# An antibody Fv against a Rha family transcriptional regulator

The target was a Rha family transcriptional regulator from Alcaligenaceae, possibly a single domain of it. Every structure and binding effect described here came from computer modelling, with nothing measured in the laboratory.

Target sequence: MHDSKLIDALGGTVEVAELCELTTGAVSQWRINGIPKGWKRFFRSHRPDVYQAWEGSMLPSQTMGPPAAGRNHA

Starting Fv: VH: QVQLKESGPGLVQPSQTLSLTCTVSGFSLTKHSVNWVRQATGRGLEWMGGVMRKGVEVYNSALKSRLTITRDTSKSQVFLKMHSLQSEDTATYYCARLPPGGQDRKTGNYAWGQGTTVTVSS VL: DIQMTQSPASLSASLGETVTIECRASEDIDDDLAWYQQKPGKSPQLLIYNANNLDTGVPSRFSGSGSGTQYSLKINSLQSEDVASYFCQHYFALPFTFGGGTKLELK

In silico complex, binder last:
């Protein structure tokens, strides 16, 4: 799941749970179900460099030529 | 005993800045978050934002452009500043220790302050 | 944002009755749900957290249940001191949001 990579980039399940004052179980559910929109807005504001790097990594680098085009990593 | 108490002006003119102080006792701000919630007649309860135990500030996106929440851990105080007040900002303002996720969920020492009523005259 | 829909908006009940207040979340909130009691002229007070855990000092006639998107507060054997407004609130995601409230009155 793409959102699981953002959790890793933020420091992993334990660090994110501490930051958000949630259980590690709640954050682990985000790896399956996705990060809630409100928390994504928070992460974009709180850690913009991490969020931007994660957002950029979701763009494929190959099949559409030099302009950035949507391609998912598998 | 966990206690929170709001203080600040009761009457503010439109377009002015609201400044409120929440003084806490019975717990450390470095171990527990504090939130601001307001209650306007006919609009119910609205979470405004808070400061987490690690010092990270969180905001309701609807208010973020004009709201600042800070703290002084040595004075056990949390502050709210909100710019550009209008009549719809008339409310009772509470600071509260709300249930967080994480390690405090089972033991539950949660409390609200008594609230401070802020009227924005138009 | 997660919307919390609370029902009924008001209810009247007699002493000794059992009442139930409902709270529906617009998406799964994983039991990150609190119930508050607010007596007239007072601040809210926590009754229940994590959907079904009574806060310290809350009488056992209060109970919470539910999961996912649907939650309930039950008051067994209604007492006169239970006349209040009741609110649900989720803390699963930002922003935290509250239900619209239920005003409980005695008949």
């Amino acid at each position: 799941m793409h959102d699981s990579k953002l959790i890793d980039a933020l420091g992993g399940t334990v660090e994110v749970a501490e930051l958000c004052e949630l259980t590690t179980g709640a954050v682990s559910q985000w790896r399956i179900n996705g990060i809630p929109k409100g928390w994504k807005r928070f992460f974009r504001s709180h850690r913009p460099d991490v969020y931007q790097a994660w957002e950029g990594s979701m763009l494929p680098s190959q099949t559409m030529g030099p302009p950035a085009a949507g391609r998912n990593h598998a | 005993q966990v206690q929170l108490k709001e203080s600040g002006p009761g009457l503010v003119q439109p377009s002015q800045t609201l400044s409120l102080t929440c003084t806490v006792s019975g717990f450390s701000l470095t171990k527990h978050s504090v939130n601001w919630v307001r209650q306007a007649t006919g609009r119910g309860l609205e979470w405004m934002g808070g400061v987490m135990r690690k010092g990270v500030e969180v905001y309701n996106s609807a208010l973020k452009s004009r709201l600042t929440i800070t703290r002084d851990t040595s004075k056990s105080q949390v502050f709210l500043k909100m710019h550009s007040l209008q009549s719809e900002d008339t409310a009772t303002y509470y600071c509260a220790r709300l249930p967080p996720g994480g390690q405090d969920r089972k033991t539950g020492n949660y409390a609200w302050g008594q609230g401070t009523t802020v009227t924005v005259s138009s | 944002d997660i919307q919390m829909t609370q029902s009924p908006a008001s209810l009247s009940a007699s002493l000794g009755e059992t009442v139930t207040i409902e709270c529906r979340a617009s998406e799964d909130i994983d039991d990150d749900l609190a119930w508050y009691q607010q007596k007239p002229g007072k601040s809210p007070q926590l009754l229940i957290y994590n959907a079904n855990n009574l806060d310290t000092g809350v009488p056992s006639r209060f109970s919470g249940s539910g999961s996912g998107t649907q939650y309930s507060l039950k008051i067994n054997s209604l007492q006169s001191e239970d006349v209040a407004s009741y609110f649900c609130q989720h803390y699963f995601a930002l922003p935290f949001t509250f239900g619209g409230g239920t005003k409980l009155e005695l008949k």

Binder residues carry the prefix H: for the heavy chain or L: for the light chain, while target residues have none. Numbering is sequential along each chain.

The starting design sat across two patches. Around the target's Glu21 loop, H:Ser33 hydrogen-bonded to Glu21, H:Met52 lay against Cys20 and Glu21, and H:Arg53 formed a salt bridge with Glu18. On the stretch from Pro36 to His46, L:Phe92 and L:Ala93 covered Pro36, while L:Leu94, H:Val56 and H:Val58 gathered around Phe42. Each trial edited the best design so far, called the template.

## Trial 1: H:Pro100Asp and L:Leu94Lys

This pair came out behind in the prediction and gave no reliable pose. L:Leu94 had rested on Gly38, Trp39 and Phe42, a nonpolar surface ill suited to lysine. H:Pro100 had grazed Glu21, which could repel an aspartate. Either edit might have been responsible.

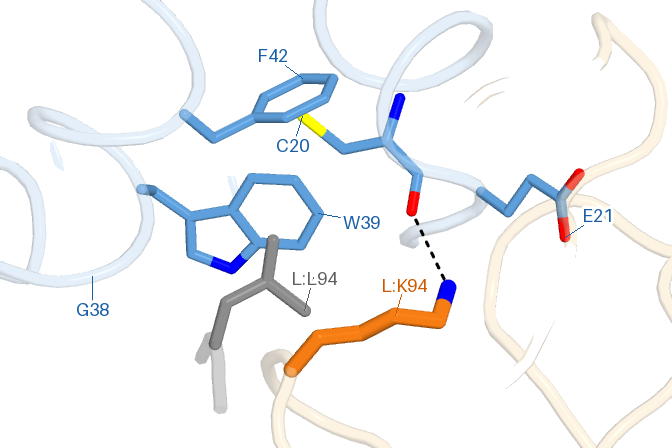
L:Leu94Lys near target Glu21, Gly38, Trp39 and Phe42, with the old side chain gray, the new one orange and the target blue. Here and below, any dashes link polar atoms that lie close in one sampled model; a bond that most other predictions lack is treated as absent in the text.

## Trial 2: H:Arg105Leu and L:Ala93Leu

Predicted affinity decreased sharply with these two leucines, and the pose became uncertain. H:Arg105 had made no lasting contact, whereas L:Ala93 had lain against Pro36. A branched hydrocarbon may have fitted poorly there, though the edits were not separated.

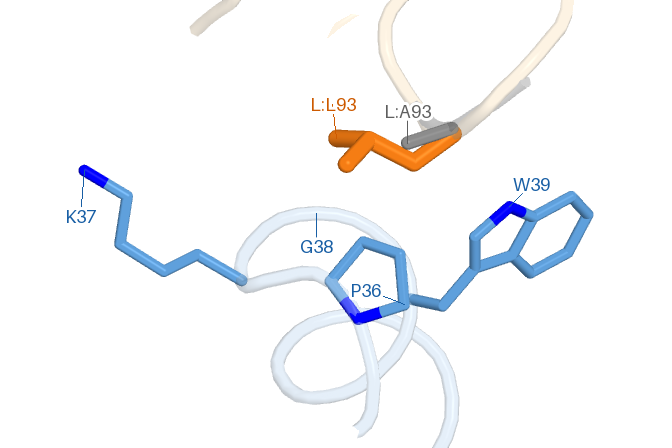
L:Ala93Leu, laid onto the earlier pose, beside target Pro36, Lys37, Gly38 and Trp39.

## Trial 3: H:Ser33His

H:Ser33His alone made a poorer predicted binder. The serine in CDR-H1 had hydrogen-bonded to Glu21, but the histidine variant could not be placed with confidence, so the contacts left the cause unresolved.

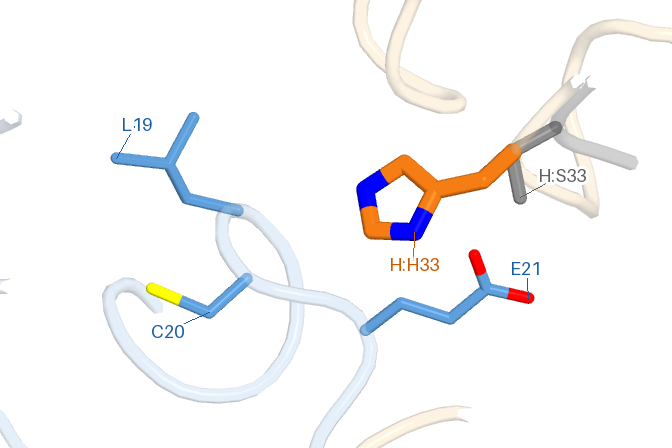
H:Ser33His beside target Leu19, Cys20 and Glu21.

## Trial 4: H:Ser33Asn and H:Val56Gln

The variant with both amides came out far behind in the prediction, without a dependable pose. Besides replacing the serine at Glu21, it removed a valine nestled among Leu19, Phe42 and His46. A longer, polar glutamine plausibly suited that site less well, but its share of the loss was unknown.

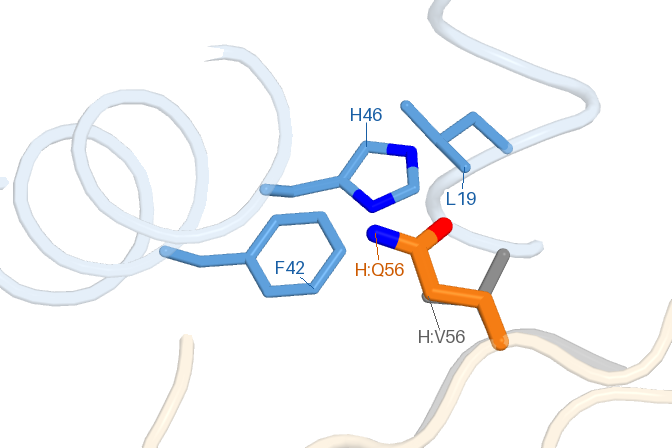
H:Val56Gln, laid onto the earlier pose, with target Leu19, Phe42 and His46.

## Trial 5: H:Arg105Glu and L:Asp30Thr

These edits left predicted affinity about unchanged. H:Glu105 stayed clear of the target, as the arginine had, while L:Thr30 gained a contact with Gln29. L:Phe92 reached Trp30 and L:Phe96 reached Trp39, but H:Lys64 lost its hydrogen bond to Ser45. The starting design remained the template.

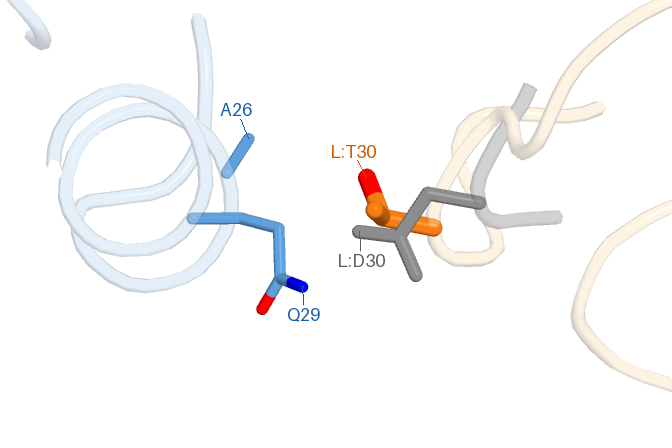
L:Asp30Thr near target Ala26 and Gln29.

## Trial 6: H:Ser33His and L:Tyr91Pro

Pairing H:Ser33His with L:Tyr91Pro gave a poorer predicted binder, again with no trustworthy pose. L:Tyr91 had not engaged the target consistently. Proline could have altered the shape of CDR-L3, but the histidine had already been unfavorable by itself.

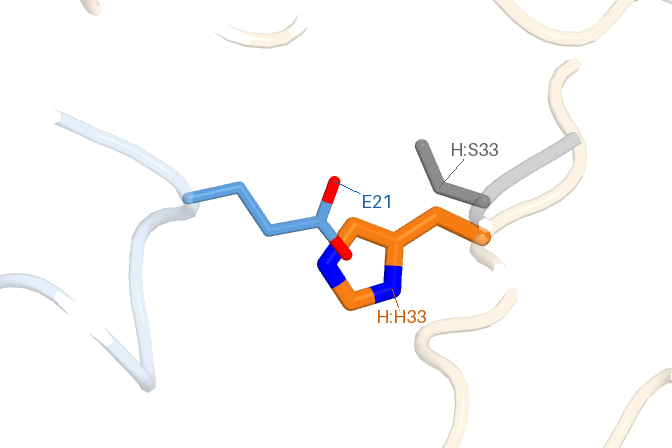
H:Ser33His, laid onto the earlier pose, next to target Glu21.

## Trial 7: H:Met52Lys and H:Arg105His

Predicted affinity decreased with this pair, and no clear pose emerged. H:Met52 had packed against Cys20 and Glu21, while H:Arg105 had been free of the target. Despite the nearby glutamate, burying a charge in place of methionine may have been costly.

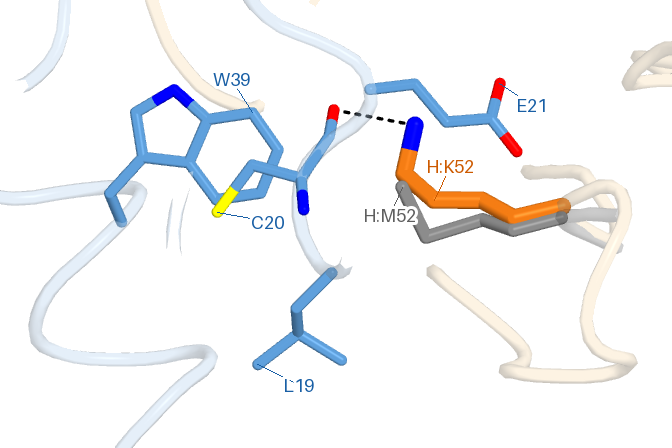
H:Met52Lys among target Leu19, Cys20, Glu21 and Trp39.

## Trial 8: H:Ser33Phe and L:Phe92Leu

This combination came out level with the template in the prediction and was not kept. H:Phe33 leaned on Glu21 in place of the serine's hydrogen bond, so bulk alone seemed not to explain the histidine result. L:Leu92 preserved both the Pro36 contact and the backbone hydrogen bond to Trp39, suggesting that another sizeable hydrophobic residue could serve there.

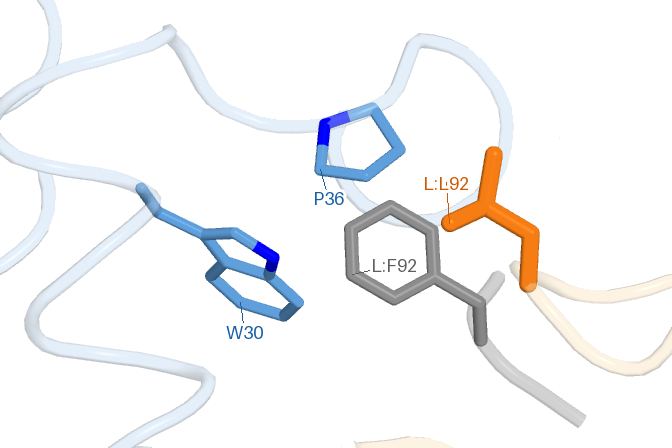
L:Phe92Leu with target Trp30 and Pro36.

## Trial 9: H:Pro100Arg and H:Gln103Arg

The two arginines in CDR-H3 made a better predicted binder. Where proline had only brushed Glu21, H:Arg100 lay against it and formed a salt bridge. H:Arg103 came just within reach of Thr23, where the glutamine had held no contact. Charge pairing with Glu21 was the likelier explanation, although neither edit was tried alone. Both entered the template.

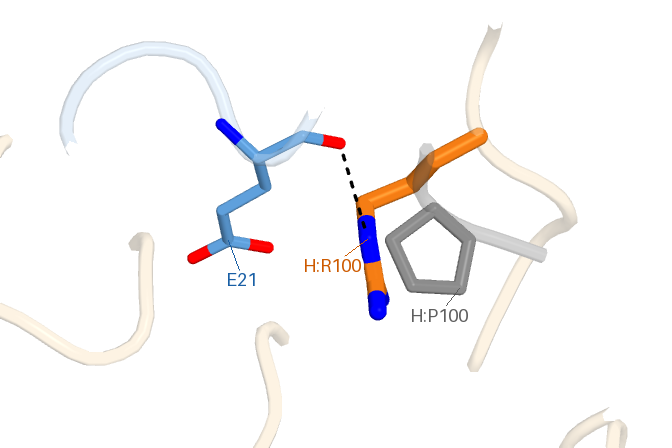
H:Pro100Arg next to target Glu21.

## Trial 10: H:Arg53Ser and H:Gly108Glu

Predicted affinity increased with this pair, and both edits were carried forward. H:Arg53 had formed salt bridges with Glu18 and Glu21. The serine instead hydrogen-bonded to Glu21 and the backbone of Glu18, keeping its own backbone bond to Glu21. Position H:108 stayed away from the target.

The pose shifted, with H:Lys54 taking up a salt bridge to Glu18 and H:Met52 moving onto Phe42. The gain may have come from this reseating, but could not be assigned to either edit.

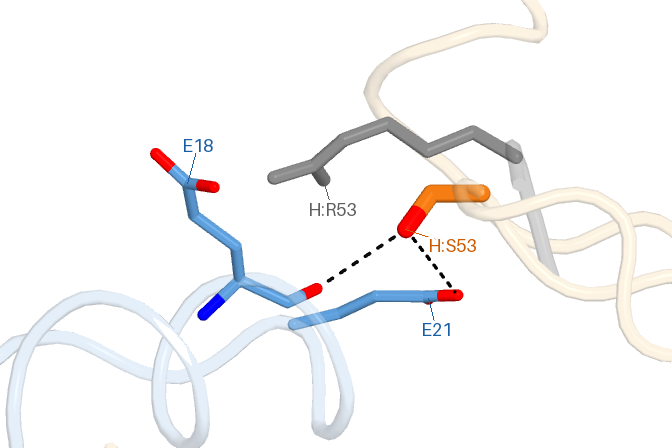
H:Arg53Ser with target Glu18 and Glu21.

## Trial 11: H:Gly101Ala

Adding a methyl group through H:Gly101Ala gave a poorer predicted binder. The glycine's backbone had hydrogen-bonded to Trp39, whereas alanine only skimmed Leu22, Thr23 and Ala26. H:Asp104 also lost its hold on Leu22 and the Thr23 backbone. In this template, glycine apparently helped CDR-H3 lie in a favorable position.

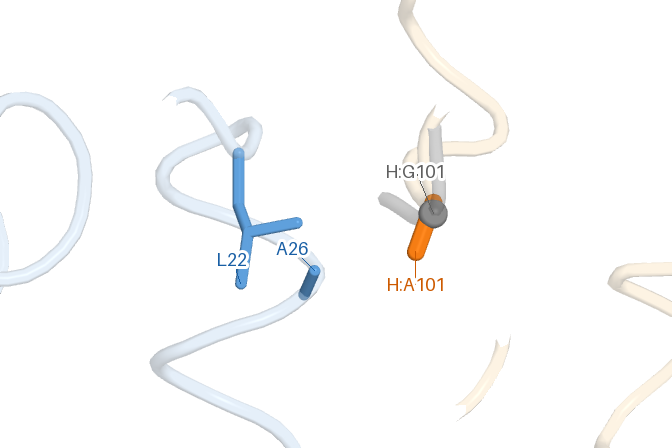
H:Gly101Ala, with the old binder laid onto the new pose, near target Leu22 and Ala26.

## Trial 12: L:Phe92Ser

L:Phe92Ser came out far behind in the prediction. The ring had covered Lys37 and Gly38 in the template, and serine offered only a backbone hydrogen bond to Trp39. The Fv shifted, gaining some contacts but losing those of H:Gly101 with Trp39 and H:Asp104 with Leu22. Together with the tolerated leucine, this suggested a need for hydrophobic bulk at L:92.

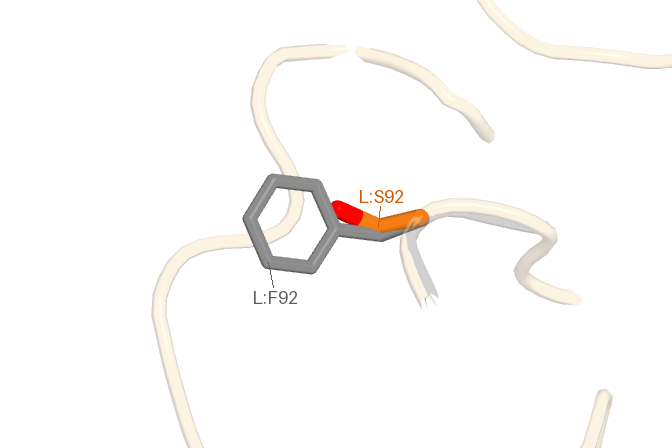
L:Phe92Ser, with the old binder laid onto the new pose and no target residue close enough to be drawn.

## Trial 13: H:Val56Asn and H:Gly101Met

With these edits, predicted affinity decreased. H:Asn56 exchanged the valine's packing on Phe42 and His46 for a hydrogen bond to His46. H:Met101 kept the backbone bond to Trp39 and added packing on Gly38 and Trp39, but H:Asp104 again let go of Leu22 and Thr23. The new contacts apparently did not repay the lost ones.

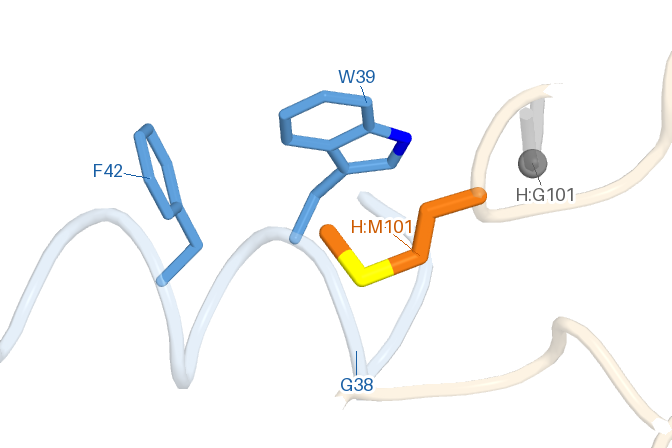
H:Gly101Met with target Gly38, Trp39 and Phe42.

## Trial 14: L:Ala93Asp

L:Ala93Asp came out ahead in the prediction and joined the template. Alanine had made only glancing contact with Gly38 and Arg41. Aspartate packed against Pro36 and Gly38 and hydrogen-bonded to the backbone of Gly38 and Trp39.

Those residues lay at the start of a helix, where exposed backbone NH groups commonly welcome a carboxylate. Such capping, which leucine could not have provided, probably explained the gain. The pose also shifted, returning H:Val56 to Leu19 and H:Val58 to Phe42.

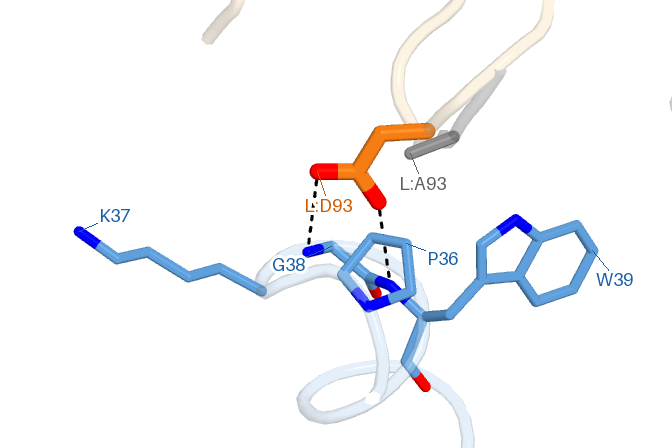
L:Ala93Asp, with the old binder laid onto the new pose, beside target Pro36, Lys37, Gly38 and Trp39.

## Trial 15: H:Ser33Gly and H:Gly101Ser

Predicted affinity held steady with this pair, which was not adopted. H:Gly33 lost the side-chain hydrogen bond to Glu21 but kept the backbone one. H:Ser101 gave up the glycine's backbone bond with Thr23 and only grazed Leu22, Thr23 and Ala26. New packing on Trp39 by H:Met52 and L:Phe96 may have compensated, so the preference for glycine at H:101 was not absolute.

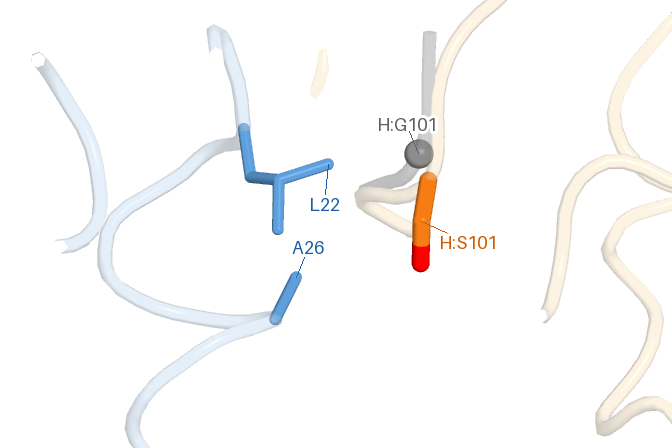
H:Gly101Ser near target Leu22 and Ala26.

## Trial 16: H:Ser33Arg and H:Ser53Arg

These arginines gave an equally good predicted binder, and the template stood. H:Arg33 replaced the serine's hydrogen bonds with a salt bridge to Glu21 and a bond to the Cys20 backbone, while H:Arg100 lost its own bond to that backbone. H:Arg53 kept the backbone bond to Glu21 and added packing there. The arginines may have been competing for the same partners.

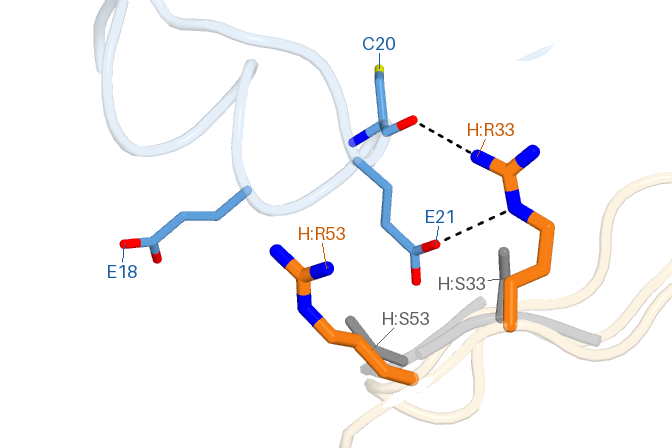
H:Ser33Arg and H:Ser53Arg around target Glu18, Cys20 and Glu21.

## The final design

The best design was the one from trial 14, carrying H:Arg53Ser, H:Pro100Arg, H:Gln103Arg, H:Gly108Glu and L:Ala93Asp. It was a far better predicted binder than the start, with a confidently modelled interface.

Final Fv: VH: QVQLKESGPGLVQPSQTLSLTCTVSGFSLTKHSVNWVRQATGRGLEWMGGVMSKGVEVYNSALKSRLTITRDTSKSQVFLKMHSLQSEDTATYYCARLPRGGRDRKTENYAWGQGTTVTVSS VL: DIQMTQSPASLSASLGETVTIECRASEDIDDDLAWYQQKPGKSPQLLIYNANNLDTGVPSRFSGSGSGTQYSLKINSLQSEDVASYFCQHYFDLPFTFGGGTKLELK

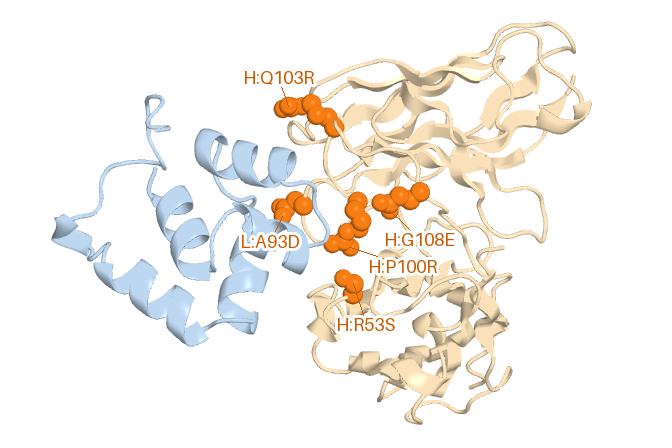
The final complex, with the target pale blue, the binder pale orange and side chains that differ from the start as orange spheres.

## What this target wanted from a binder

At the Glu21 loop, the predictions favored a polar network rich in backbone hydrogen bonds. H:Ser33 and H:Ser53 held Glu21, H:Arg100 lay against it and bonded to the Cys20 backbone, and H:Lys54 paired with Glu18. H:Gly101, H:Asp104 and H:Arg105 engaged Thr23. Further arginines brought no gain. Position H:33 accepted several sizes of side chain in paired edits, but histidine was unfavorable, and glycine remained the safest choice at H:101.

Around Leu19, Trp39 and Phe42, the predictions favored nonpolar side chains at H:Met52, H:Val56, H:Val58 and L:Leu94. Every polar or charged replacement tried in this group came out behind, though always alongside a second edit.

The clearest single-edit evidence lay at Pro36 and the helix following it. There the predictions favored a large hydrophobic residue at L:92, where serine was the substitution to avoid, and an aspartate at L:93 to meet the backbone of Gly38 and Trp39.